# Antibody Fv variants against a bacterial HigA family antidote protein

The binder, an antibody Fv, covered a largely helical surface of a bacterial addiction module antidote protein of the HigA family. Two stretches of the target, far apart in sequence, formed this surface, where nonpolar side chains lay among acidic and polar ones.

Target sequence: MHKPSHPGAILREDVLKPLDMTVTEFAKKLKISRQVLSGILNEKIGISPTMALKLAKALDTSAGSWLNMQIAYDLWQAKQTVNVDDVEVINKIKAA

Starting design: VH: QVQLQESGPGLVKPSETLSLTCTVSGFSRRGNALHWVRQAPGKGLEWLGVIYSSGTTSYNTPFTSRLTISVDTSKNQFSLKLSSVTAADTAVYYCARRYIFPLPHWGQGTLVTVSS VL: EIVLTQSPDFQSVTPKEKVTITCRASQSVFDFLHWYQQKPDQSPKLLIKHANRLESGIPSRFSGSGSGTDFTLTINSLEAEDAATYYCQQSHGSPLTFGQGTKLEIK

Folding the sequences together gives this model.
């Protein structure tokens, strides 16, 4: 499974860079703090549903796409560190 | 309304440098990116690279050693130079303007033939 | 690099029929997938953006669907002027990449 992109990477490369827009200016347009936006752009903070709605409006995209990107990234990260070997399958029929 | 027009020589000799210009007229927005895309005869579309009004560039990996994209913002004029060309570089070359994700505005294209 | 594989490469079609073209991405592009039409000796023309959003001025017989890795362009009642080559293009990752194209001809 390929490592999925964090939404912040897409915002840096495919939104801010093409628009030649500063972090401060984009944060003002989204009505959020620069600190929150910088956290997303540096991949330290994920996309909340509220943020997804703001991005969808501002960029004329679906909100679900931003959330799905975040979920894919988070699931990939969890697979690298989470161990579920102690979780049993419910209702598994035991052979012999 | 945005209008893009490519121009340059139609014939380039092998090993020389292909040089094209894209002139942008009509609607002009600071911070817009200008992309170059080519299409070999009978083949598909190949993205070459992008330049932003700041002068920052990004090139497709196979072209990083041979491709230079530049801009003169005072003239709304963009340039492409591809060095050390071979017959494989024969193609129609397009400039295209990006709106965030898709490429809605394309020039008409200019055919460049690489031949002795 | 994200590879886009279209199917079919070529299709000979009858006017008024429904045509379906598929595009498969080598990894998820979510809905950052766009469709273009290119007629002979013309530049590509944007048809569908973000998988399913019809570009202004494009006839409603064109539609798009899908997300993630599997996408479909549909022409619900083919017109003679729809004979062209169709390309999908992803903008999720760099470099920008296109599918190899699907050529539609009229029978």

All structures and outcomes were computed rather than measured, with each variant ranked by how a structure prediction model rated its interface. Residues are numbered sequentially along each chain, not by an antibody scheme. Each mutation was made on, and compared with, the current lead, initially the starting design.

## Trial 1: light-chain K49G

Light-chain K49G ranked lower than the starting design and was set aside. Lys49, a framework residue next to CDR-L2, had no consistent contact with the target, and the glycine variant could not be placed reliably, so the contacts did not explain the loss. Removing a positive charge near target Asp60, or loosening the base of the loop, may have contributed.

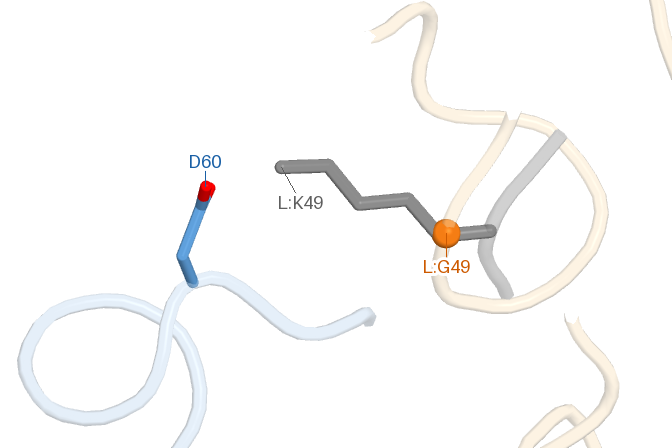
Light-chain K49G is shown near target Asp60, with the old side chain in gray, the new residue in orange and the target in blue. Only one of the repeated predictions is pictured each time, with dashes for its possible hydrogen bonds; the text counts only contacts that most of the models share.

## Trial 2: light-chain H92S

The ranking was essentially unchanged by light-chain H92S, which was not kept. In CDR-L3, His92 had rested against target Ile10 and Met69, whereas the smaller serine only grazed target Ile10 and Asp14. The histidine's packing therefore seemed to add little, perhaps because a polar ring is an indifferent partner for these nonpolar side chains.

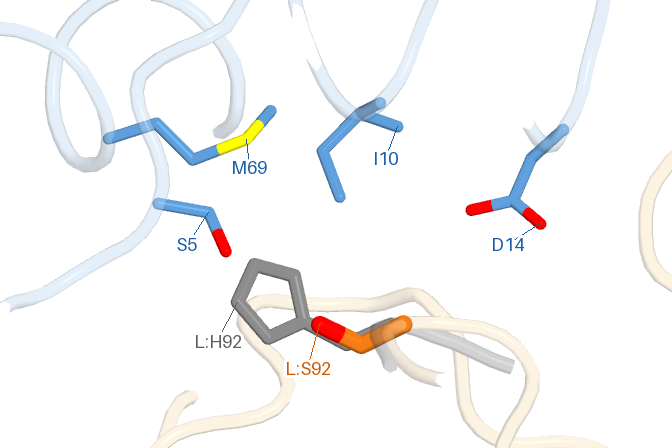
Light-chain H92S is shown with target Ser5, Ile10, Asp14 and Met69.

## Trial 3: heavy-chain R98N

Heavy-chain R98N gave a predicted loss, leaving the starting design as the current lead. Arg98, in CDR-H3, had formed a salt bridge with target Asp14, and no dependable pose emerged for the variant. Asparagine can donate hydrogen bonds but is shorter and uncharged, which suggested that polarity alone could not replace the ion pair.

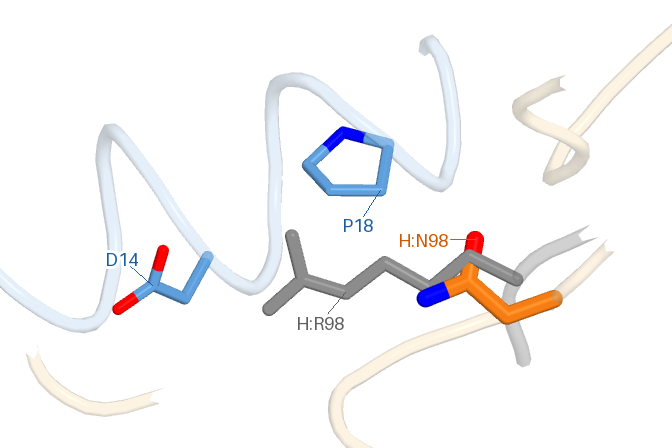
Heavy-chain R98N is shown with target Asp14 and Pro18.

## Trial 4: heavy-chain R98L

With heavy-chain R98L, the design ranked far lower, and the mutation was dropped. Leucine offers neither a charge nor a side-chain hydrogen bond to target Asp14, so the likely cost was the salt bridge that arginine had made. The variant's position on the target was too uncertain for new contacts to be assigned.

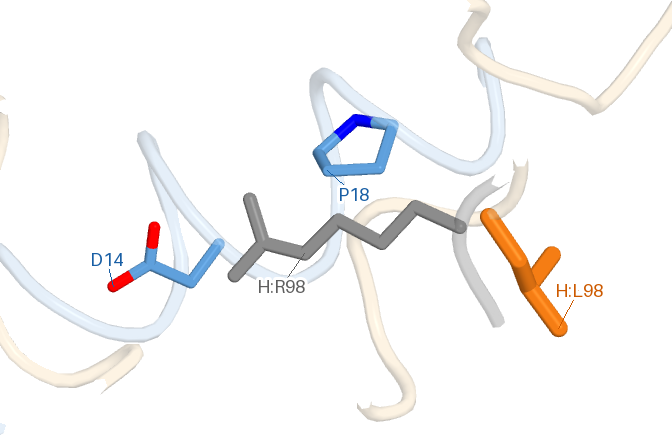
Heavy-chain R98L is overlaid on the earlier design's pose beside target Asp14 and Pro18.

## Trial 5: heavy-chain R98I

Heavy-chain R98I ranked lower and was not retained. Isoleucine, a branched nonpolar residue, likewise could not pair with target Asp14, and the modelled complex was again unreliable. Asparagine, leucine and isoleucine differ in shape and polarity but all lack arginine's charge and reach, the simplest explanation for their shared losses. Why leucine cost the most remained unclear.

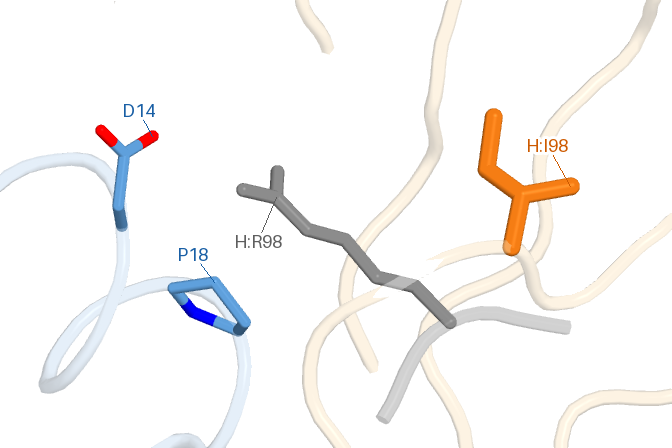
Heavy-chain R98I is overlaid on the earlier design's pose beside target Asp14 and Pro18.

## Trial 6: light-chain H92Y

Light-chain H92Y brought a predicted gain, and this variant became the current lead. Tyrosine preserved the histidine's packing against target Ile10 and Met69 and added a hydrogen bond to the backbone of target Ser5, in a loop. Serine had supplied a hydroxyl at this position without benefit, so the gain plausibly came from holding that group at the far end of a ring, within reach of the target backbone.

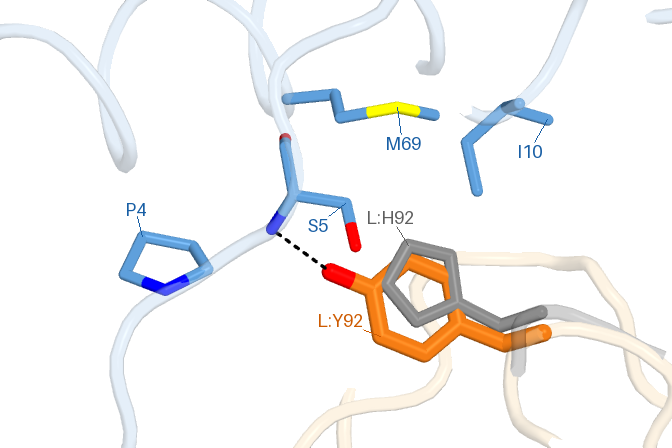
Light-chain H92Y is shown with target Pro4, Ser5, Ile10 and Met69.

## Trial 7: light-chain F30Y

Light-chain F30Y ranked about level with the current lead and was not adopted. In CDR-L1, Phe30 had lain along a target helix, against Asn68, Met69 and Ala72. Tyrosine still met target Asn68 and Met69 but no longer Ala72, and it gained no hydrogen bond to the target. A hydroxyl without a partner apparently offered no advantage over the plain ring.

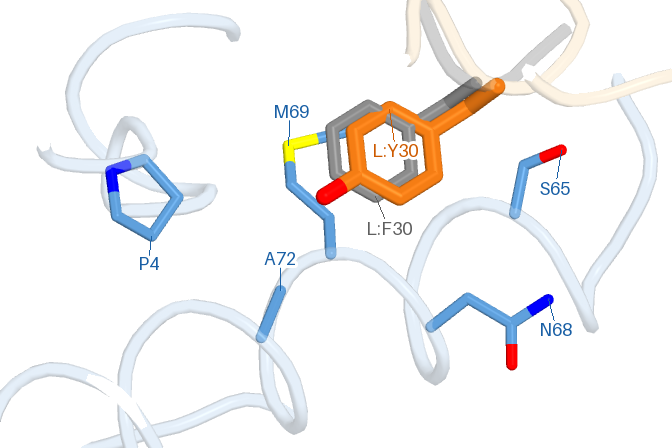
Light-chain F30Y is shown with target Pro4, Ser65, Asn68, Met69 and Ala72.

## Trial 8: heavy-chain R98L on the light-chain H92Y background

Heavy-chain R98L, now made in the presence of light-chain Tyr92, produced a large predicted loss and was discarded. The salt bridge to target Asp14 was removed, and once more the binder had no trustworthy placement. The added hydrogen bond from CDR-L3 evidently did not make the arginine dispensable.

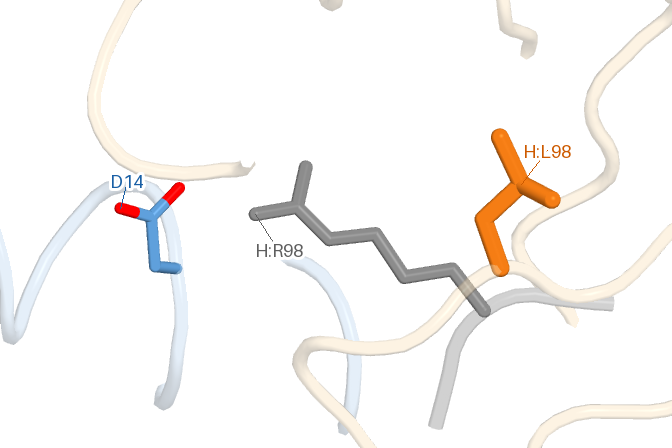
Heavy-chain R98L is overlaid on the earlier design's pose beside target Asp14.

## Trial 9: heavy-chain P102R

Heavy-chain P102R ranked higher and joined light-chain H92Y in the current lead. Pro102, in CDR-H3, had made no persistent contact, while arginine lightly brushed target Leu59 and Asp60. The neighbouring heavy-chain Phe101 also gained packing against target Ile10. A positive charge near the target's aspartate may have helped, as may freeing the loop from proline's backbone constraint, but the trial did not separate these effects.

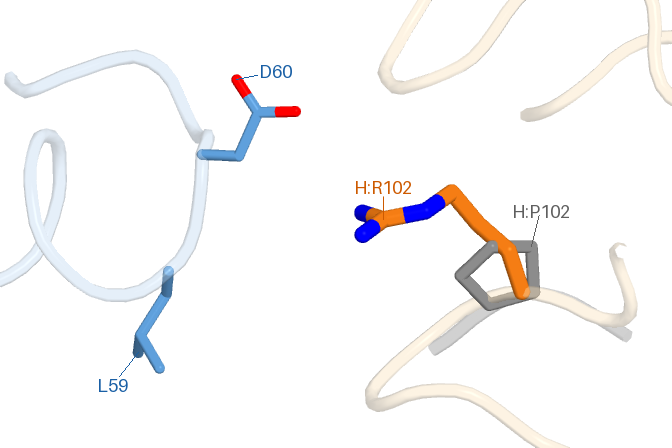
Heavy-chain P102R is shown with target Leu59 and Asp60.

## Trial 10: heavy-chain I100N

Heavy-chain I100N made no appreciable difference to the ranking, so isoleucine stayed. Both residues packed against target Leu59 from CDR-H3, and asparagine also hydrogen-bonded to its backbone. Nearby, heavy-chain Phe101 came into contact with target Leu59, and heavy-chain Arg102 gained a hydrogen bond to the backbone of target Asp60. These additions may merely have offset the cost of drawing a polar amide out of water.

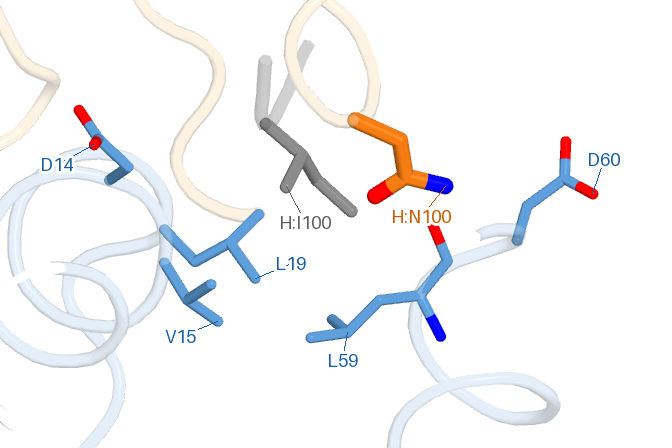
Heavy-chain I100N is shown with target Asp14, Val15, Leu19, Leu59 and Asp60.

## Trial 11: heavy-chain Y52L

Neither a predicted gain nor a loss followed heavy-chain Y52L, and the current lead stood. From CDR-H2, leucine covered target Lys17 and Pro18 as tyrosine had. The proline ring and the hydrocarbon stem of lysine present a nonpolar surface, which appeared to accept an aliphatic partner as readily as an aromatic one.

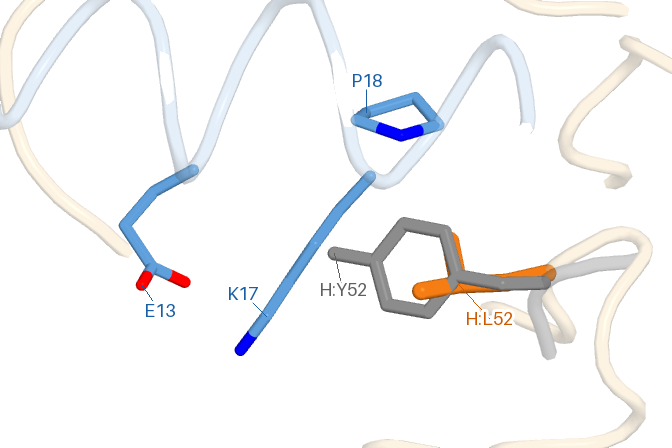
Heavy-chain Y52L is shown with target Glu13, Lys17 and Pro18.

## Trial 12: heavy-chain G31Y

Heavy-chain G31Y left the ranking about where it was and was not carried forward. Gly31, in CDR-H1, had only skimmed target Pro18, Leu19 and Asp20, and tyrosine made just a glancing contact with target Pro18. The position seemed to lie at the rim of the interface, where a large ring could fit without finding much to cover.

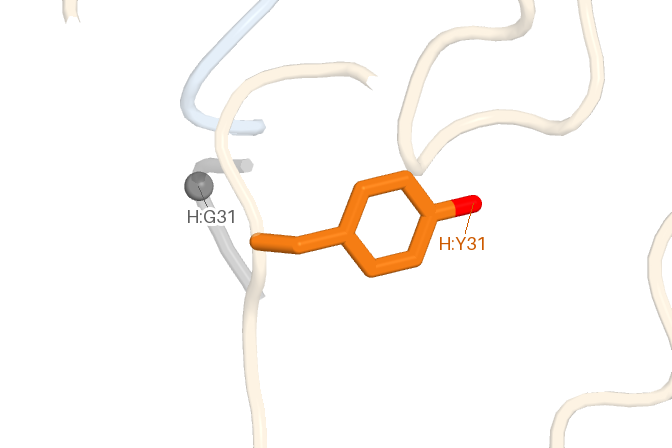
Heavy-chain G31Y is shown with the old binder overlaid on the new pose and no target residue close enough to be drawn.

## Trial 13: light-chain S91T

The light-chain S91T variant ranked much like the current lead and did not replace it. Serine and threonine at this CDR-L3 position both made only marginal contact with target Asp14, consistent with an extra methyl group mattering little. Heavy-chain Phe101 picked up contact with target Leu59, which, as in trial 10, came without a predicted gain.

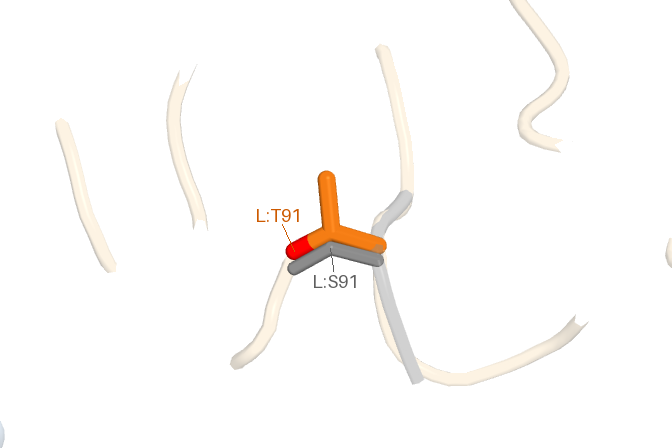
Light-chain S91T is shown with no target residue near enough to be drawn.

## Trial 14: light-chain D31Y

A large predicted loss followed light-chain D31Y, and aspartate was retained. Asp31, in CDR-L1, had hydrogen-bonded to target Ser62, in a loop leading into a helix. Tyrosine gave up that bond and leaned against target Ser65 instead. A compact carboxylate is a good acceptor for serine, so the loss may have reflected the missing bond, the missing charge or too much bulk for this small polar patch.

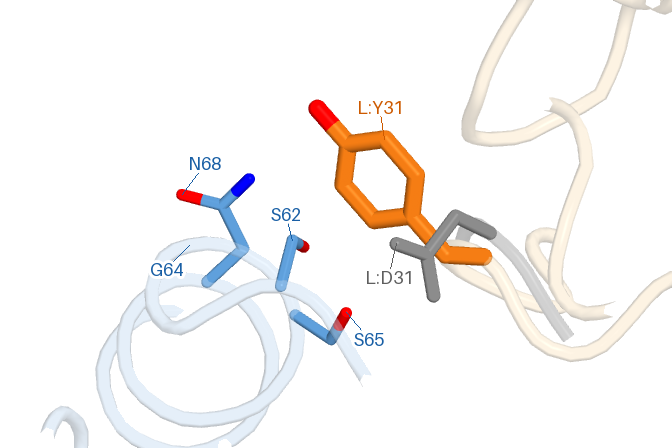
Light-chain D31Y is shown with target Ser62, Gly64, Ser65 and Asn68.

## Trial 15: heavy-chain I100L

Heavy-chain I100L ranked higher and was added to the current lead. Leucine packed against target Leu59 just as isoleucine had, so the contacts did not account for the gain. The two are isomers, and branching farther from the backbone may have eased the fit. Greater hydrophobicity was an unlikely cause, since polar asparagine had ranked about level with isoleucine.

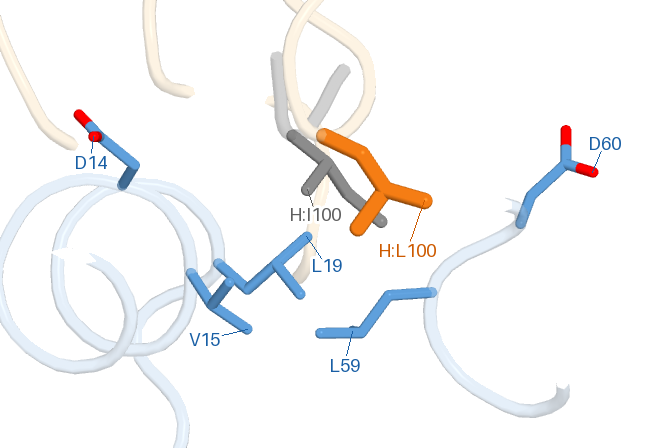
Heavy-chain I100L is shown with target Asp14, Val15, Leu19, Leu59 and Asp60.

## Trial 16: light-chain P95T

Light-chain P95T was neutral in the ranking and was left out. Neither proline nor threonine at this CDR-L3 position engaged the target consistently. Any change in loop flexibility from removing the proline appeared to matter little to the predicted interface.

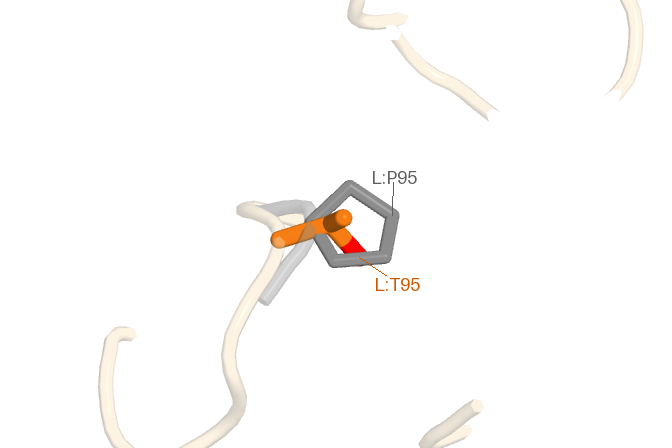
Light-chain P95T is shown with no target residue close enough to be drawn.

## The design with light-chain H92Y and heavy-chain P102R and I100L

The best design overall combined these three mutations and ranked far higher than the start. Its interface was predicted with moderate confidence.

Final design: VH: QVQLQESGPGLVKPSETLSLTCTVSGFSRRGNALHWVRQAPGKGLEWLGVIYSSGTTSYNTPFTSRLTISVDTSKNQFSLKLSSVTAADTAVYYCARRYLFRLPHWGQGTLVTVSS VL: EIVLTQSPDFQSVTPKEKVTITCRASQSVFDFLHWYQQKPDQSPKLLIKHANRLESGIPSRFSGSGSGTDFTLTINSLEAEDAATYYCQQSYGSPLTFGQGTKLEIK

In this model, target Asp60 formed salt bridges with heavy-chain Arg102 and light-chain Lys49 and Arg53, the last of which also hydrogen-bonded to its backbone. This arrangement was consistent with an electrostatic reading of trials 1 and 9. Elsewhere, heavy-chain Ala33 rested on target Pro18, heavy-chain Ser53 hydrogen-bonded to target Asp20, and light-chain Gln27 lay against target His2.

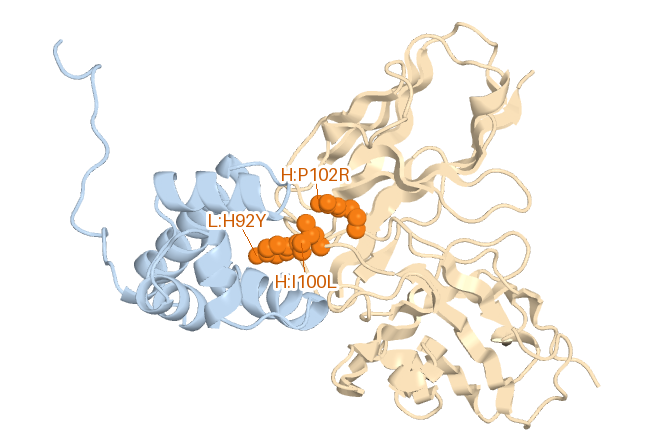
The whole final complex is shown with the target in pale blue, the binder in pale orange and the side chains that differ from the start as orange spheres.

## What the predictions favored against this target

The predictions favored long, positively charged side chains facing the target's aspartates: heavy-chain Arg98 for target Asp14, and heavy-chain Arg102 with light-chain Lys49 for target Asp60. They also favored a compact hydrogen-bond acceptor, light-chain Asp31, at target Ser62. Tyrosine was preferred at light-chain position 92, where it covered target Ile10 and Met69 while reaching the Ser5 backbone, and leucine at heavy-chain position 100, against target Leu59.

Aromatic rings supplied much of the remaining modelled packing, with heavy-chain Phe101 on target Asp14, Val15, Thr61 and Trp66, and light-chain Phe32 on target Trp66 and Met69. Like light-chain Arg53, these were never mutated, so their importance rested on the structures alone. Light-chain position 30 accepted phenylalanine or tyrosine, and heavy-chain position 52 accepted tyrosine or leucine.

The changes to avoid, by these predictions, were an uncharged residue at heavy-chain position 98, a bulky ring in place of light-chain Asp31, and glycine in place of light-chain Lys49. Extra bulk at positions that scarcely reached the target brought no predicted gain.